# Tuning a helical minibinder against an isochorismatase hydrolase

The surface this binder covers on its target, an isochorismatase hydrolase from Pelosinus, is formed by two helices and the loops that follow them. It mixes charged side chains with aromatic rings and exposed backbone. The 69-residue minibinder lays its second helix across this patch.

Target sequence: MRLEKENSQFLMVDVQEKLFPYIVGGEIIAKKITTLIEGLKALEIPIMAAQQYPKGLGNTIEQLRPYFSEYHDKTTFSCCGNEALVKELHERDSKNVIIAGIEAHICVLQTVIDLKEFGFQPIVVADAIGSRTRSDYEIALERMKYEGAILTTVESVLFELCYQAGSDAFRTISRLVK

Starting binder: SDIEDLTAGMSDEEFEEFLLRAKRAFYRAWFRAKEESGGSDDEDGFASEETLERYQRLFRRIERRYREQ

Every structure and outcome here comes from computation, not from an assay. Each variant is built on and compared with the baseline, the best design so far. Swaps are always in the binder, and the contact partners named are the target's.

## The rim around Lys95, Lys116 and Glu117

The first variant is Arg60Leu, in helix 3, where the arginine only grazes the target's Glu117. It is predicted to bind much more weakly, and no reliable pose emerges. So faint a contact hardly explains this, though a positive charge near Glu117 may matter.

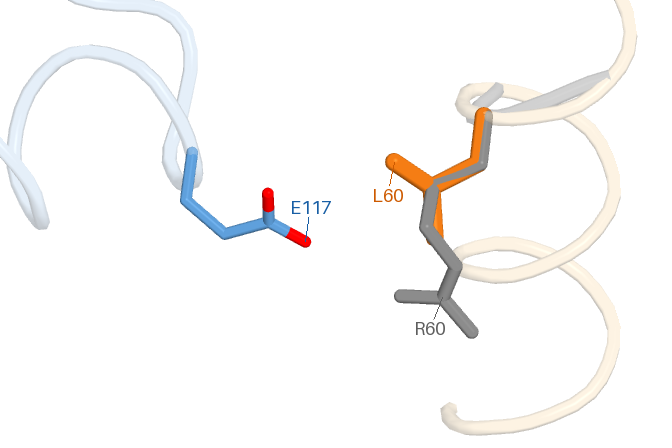
Arg60Leu, laid onto the baseline pose near Glu117, with the old side chain gray, the new one orange and target residues blue. Throughout, dashed lines are the polar contacts of just the one model drawn; some don't hold up in repeat predictions, and the text doesn't count them.

Glu16His replaces a helix 2 glutamate that forms a salt bridge with the target's Lys116. Predicted binding is reduced. The histidine rests against Lys116 and hydrogen bonds to Gln121, but these contacts apparently cannot make up for the charge pair.

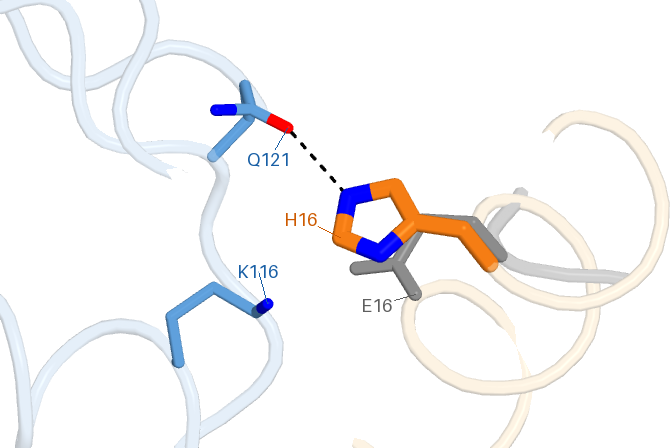
Glu16His beside target Lys116 and Gln121.

Next door, Glu17Lys reverses the charge of a residue paired with the target's Lys95. The calculation strongly disfavors it and cannot place the binder with confidence. Two lysines facing each other would probably repel.

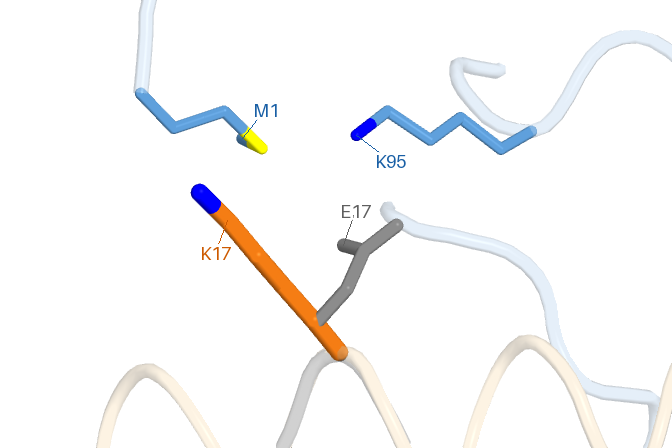
Glu17Lys on the baseline pose, with target Met1 and Lys95.

Glu13Phe + Lys23Asn + Tyr27His alters three helix 2 positions. Glu13 brushes the target's Met1, Lys23 hydrogen bonds to the backbone of Lys116 and lies on Gly119, and Tyr27 packs against His90 and Phe118. The combination is predicted to be very damaging. Phe13 settles on Met1, Asn23 bonds to the Glu117 backbone instead, and His27 keeps the tyrosine's partners. Binder Arg24 gains a salt bridge with Asp93, but Leu20 slips off Phe120 and Gln121. That looser packing may be the cost, though no single swap can be blamed.

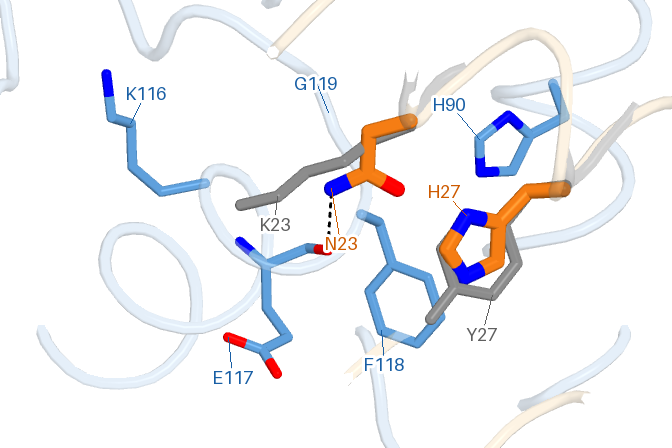
Lys23Asn and Tyr27His among target His90 and Lys116 through Gly119.

Glu16Thr puts a short, neutral side chain in place of the salt bridge to Lys116. This variant is predicted to bind more weakly. Threonine scarcely reaches the lysine, and although binder Arg24 again pairs with Asp93, the results with histidine and threonine both suggest that position 16 needs its negative charge.

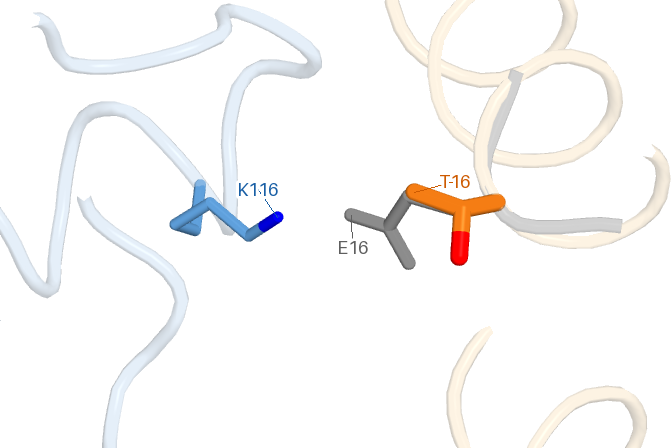
Glu16Thr next to target Lys116.

## The central patch around His90 and Gly119

In Leu20His + Arg24Asn + Gln56Asn, the leucine being replaced covers the target's Gly119, Phe120 and Gln121. Arg24 lies along His90, Lys95, Gly119 and Phe120 and hydrogen bonds to the Gly119 backbone, while Gln56 just reaches Glu117. The calculation disfavors the set. His20 takes over the bond to Gly119, Asn24 bonds to His90 and Asp93, and Asn56 has no lasting partner. Binder Glu16 and Lys23 both lose Lys116, and Glu49 comes near the like-charged Glu83, so the new hydrogen bonds seem to come at the price of existing contacts.

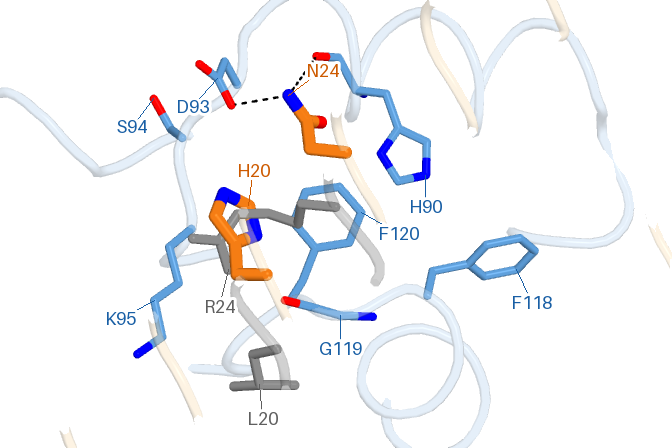
Arg24Asn and Leu20His with target His90, Asp93, Lys95, Gly119 and Phe120.

Arg21Ala trims a helix 2 residue with no lasting target contact. Predicted binding is essentially unchanged, and the baseline stays. Alanine makes no contact either and suits a helix, which probably explains the tolerance.

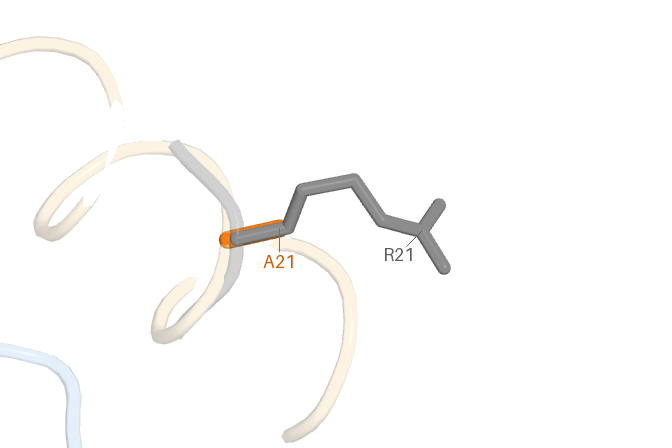
Arg21Ala, with no target residue close enough to draw.

## Along the target helix from Glu83 to Glu91

Phe31Arg exchanges a ring that packs against the target's Glu83, Val86 and Lys87. Predicted binding falls sharply, with no dependable pose. The ring likely fits the nonpolar surface offered by valine and its neighbors' carbon chains, which a flexible, charged arginine would cover poorly.

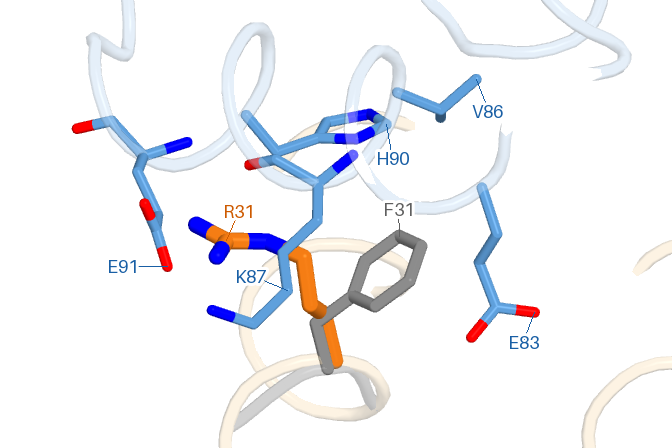
Phe31Arg on the baseline pose, with target Glu83, Val86, Lys87, His90 and Glu91.

Arg28Lys keeps the charge of a residue that leans on the target's His90 and forms a salt bridge with Asp93. The swap is predicted to be severely damaging, and the binder's placement becomes uncertain. Charge alone appears insufficient: arginine's flat guanidinium group can lie against a ring and donate hydrogen bonds in ways lysine cannot.

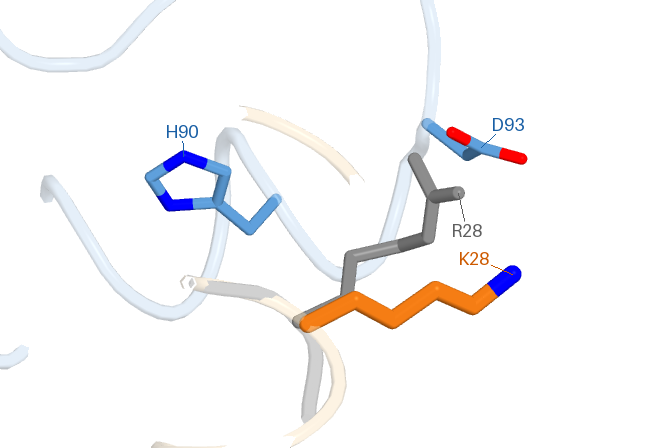
Arg28Lys on the baseline pose, with target His90 and Asp93.

Glu35Asp shortens an acid that pairs with the target's Lys87 while sitting close to the like-charged Glu91. It is predicted to bind more tightly and becomes the baseline. Aspartate has the same salt bridge and the same acidic neighbor, so the contacts do not explain the gain.

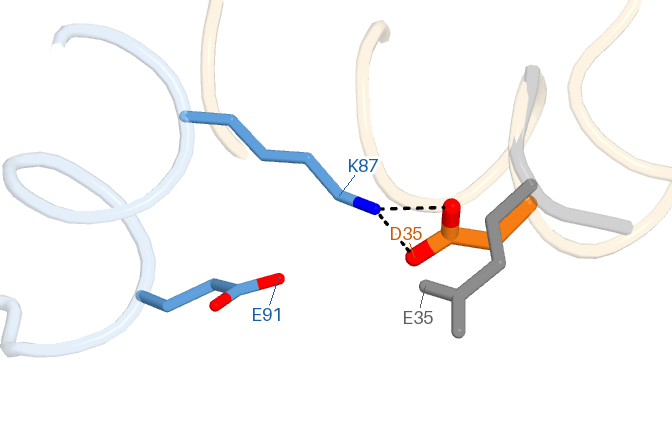
Glu35Asp with target Lys87 and Glu91.

## The binder's periphery and the Lys116 to Gly119 stretch

Ser1Asn + Glu4Phe + Glu16Thr changes two N-terminal residues with no steady partners, along with the glutamate paired with the target's Lys116. Predicted binding is greatly reduced. Asn1 and Phe4 stay clear of the target, and Thr16 only skims Lys116. Losing that salt bridge probably contributes, but the drop exceeds that of Glu16Thr alone on the earlier baseline, and the contacts do not say why.

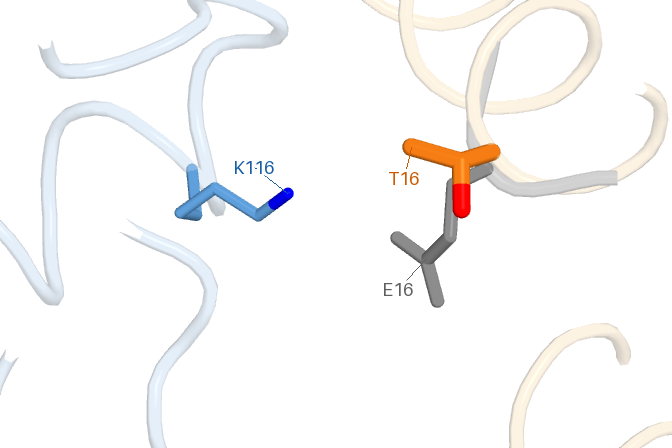
Glu16Thr, from the triple variant, beside target Lys116.

Lys23Trp + Arg24Leu + Tyr27Phe makes the middle of helix 2 more hydrophobic. Lys23 and Arg24 hydrogen bond to the target backbone at Lys116 and Gly119, respectively, and Tyr27 sits on His90 and Phe118. The variant is heavily disfavored by the calculation, which finds no trustworthy pose. Lost backbone bonds and the bulk of tryptophan are both plausible causes.

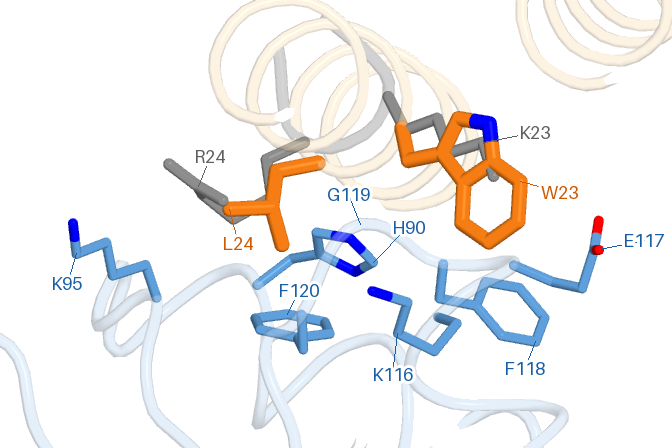
Lys23Trp and Arg24Leu on the baseline pose, with target His90, Lys95 and Lys116 through Phe120.

Ser37Asn + Leu52Glu + Gln56Arg changes one residue in helix 2 and two in helix 3, none in steady contact with the target in this baseline. Predicted binding is improved, and all three swaps are carried forward. Arg56 forms a salt bridge with Glu117, Glu52 lightly touches Phe118, and Asn37 remains unengaged. The new charge pair is the likeliest reason, although it is never tested alone.

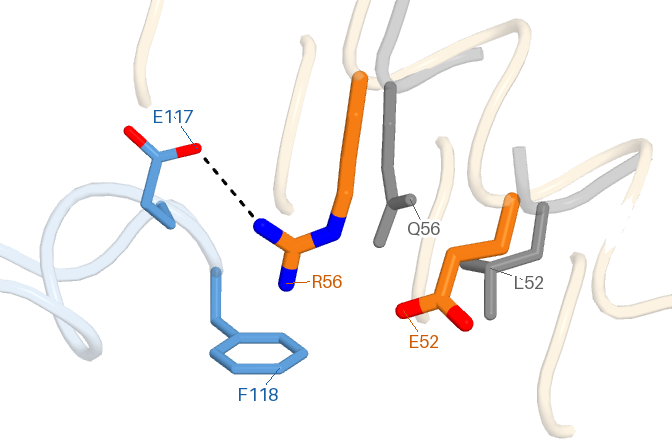
Gln56Arg and Leu52Glu with target Glu117 and Phe118.

Glu17Trp + Arg24Val + Arg60Tyr removes three charges. In the new baseline, Glu17 only grazes the target's Lys95, Arg24 still spans His90 and the Gly119 loop, and Arg60 forms its own salt bridge with Glu117. The result is predicted to bind far more weakly and has no convincing pose. Losing both arginines' interactions could account for this, but the individual effects cannot be separated.

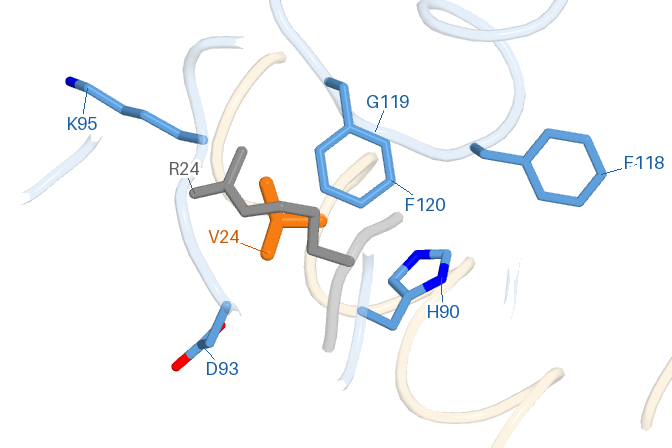
Arg24Val on the baseline pose, with target His90, Asp93, Lys95 and Phe118 through Phe120.

## From Lys87 to the Gly119 loop

Asp35Glu restores the original residue where aspartate pairs with the target's Lys87, near Glu91. It is predicted to be tolerated, with no clear change, so Asp35 stays. The glutamate remains near Glu91 but lacks the salt bridge here. Aspartate's earlier advantage may therefore depend on the rest of the design.

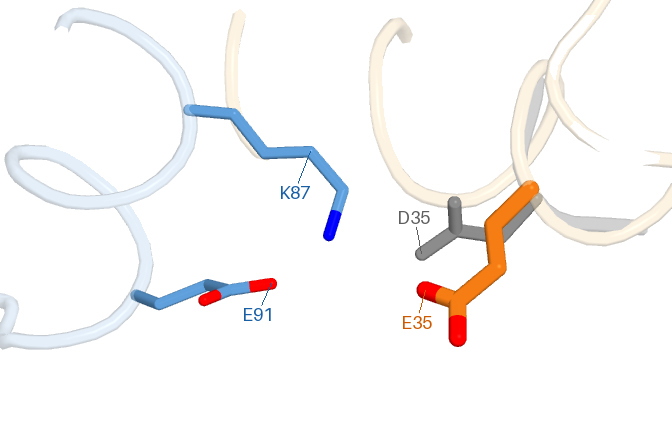
Asp35Glu with target Lys87 and Glu91.

Leu20Glu + Arg24Tyr + Phe31Asp reaches along much of helix 2. Leu20 now covers the target's Lys116 as well as Gly119 through Gln121, Arg24 bonds to the Gly119 backbone, and Phe31 rests on Glu83, Val86 and Lys87. Predicted binding drops steeply, and no pose is reliable. Acids at two nonpolar packing sites would be costly to bury, and Asp31 might also repel Glu83.

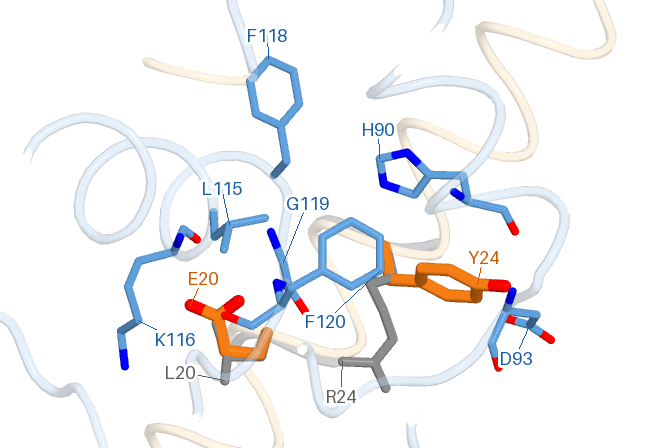
Arg24Tyr and Leu20Glu on the baseline pose, with target His90, Asp93, Lys116, Gly119 and Phe120.

Arg24Leu, on its own, replaces the side chain that stretches across the target's His90, Lys95, Gly119 and Phe120. It is predicted to bind more weakly. Leucine keeps the packing on Lys95, Gly119 and Phe120 but loses His90 and the backbone hydrogen bond, suggesting that arginine's reach and polar tip both count.

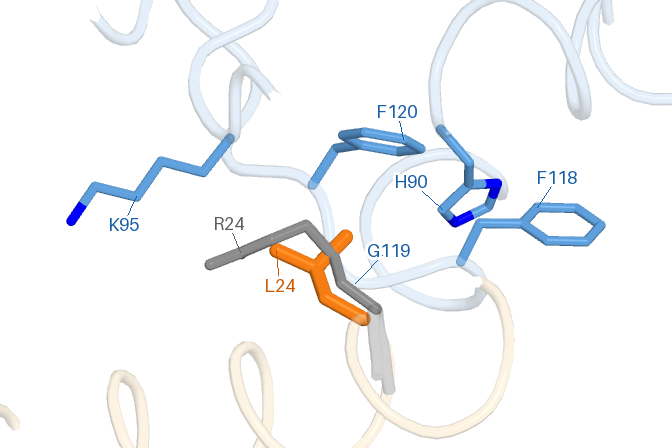
Arg24Leu with target His90, Lys95 and Phe118 through Phe120.

Leu20Ala + Arg28Leu + Lys34Asn shrinks the leucine over the target's Gly119 loop and replaces the salt bridge partners of Asp93 and Glu83. The calculation ranks it far below the baseline. Ala20 retains only Gly119, Leu28 merely brushes His90 and Glu91, and Asn34 has no steady contact. Binder Lys23 gains packing on Phe118, but Glu16 loses its bridge to Lys116, so the damage is probably spread along the helix.

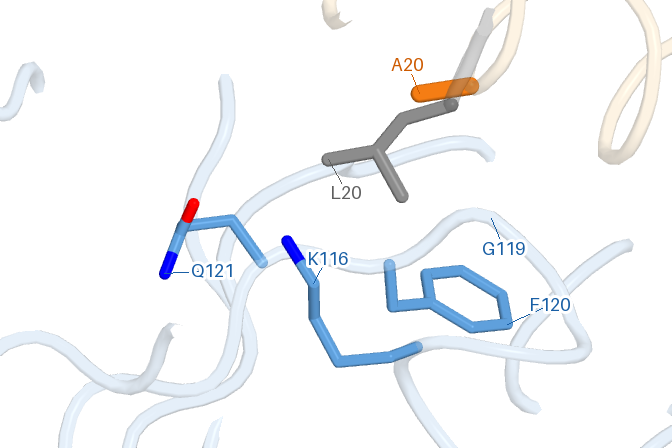
Leu20Ala with target Lys116, Gly119, Phe120 and Gln121.

## The whole interface

The best design carries Glu35Asp + Ser37Asn + Leu52Glu + Gln56Arg. It is predicted to bind much more tightly than the starting binder, in a confidently modelled pose.

Final binder: SDIEDLTAGMSDEEFEEFLLRAKRAFYRAWFRAKDENGGSDDEDGFASEETEERYRRLFRRIERRYREQ

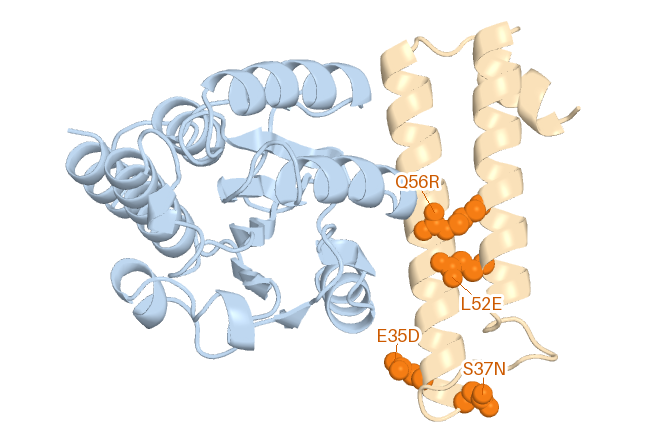
The final complex, with the target pale blue, the binder pale orange and side chains that differ from the start as orange spheres.

The predictions favor a helix with nonpolar packing at Leu20, over the target's Gly119 loop, and at Phe31, over Val86. Between them, they favor arginine at binder position 24, to reach His90 and the Gly119 backbone, and at 28, to pair with Asp93. Lys23, Tyr27 and Lys34 also hold modelled contacts, though they are only ever changed in combination.

Around the rim, the calculation prefers complementary charges: Glu16 facing the target's Lys116, Glu17 near Lys95, an acid at 35 near Lys87, and arginines at 56 and 60 facing Glu117. It argues against putting charge at the nonpolar sites, neutralizing or reversing these rim charges, and treating lysine as a stand-in for Arg28.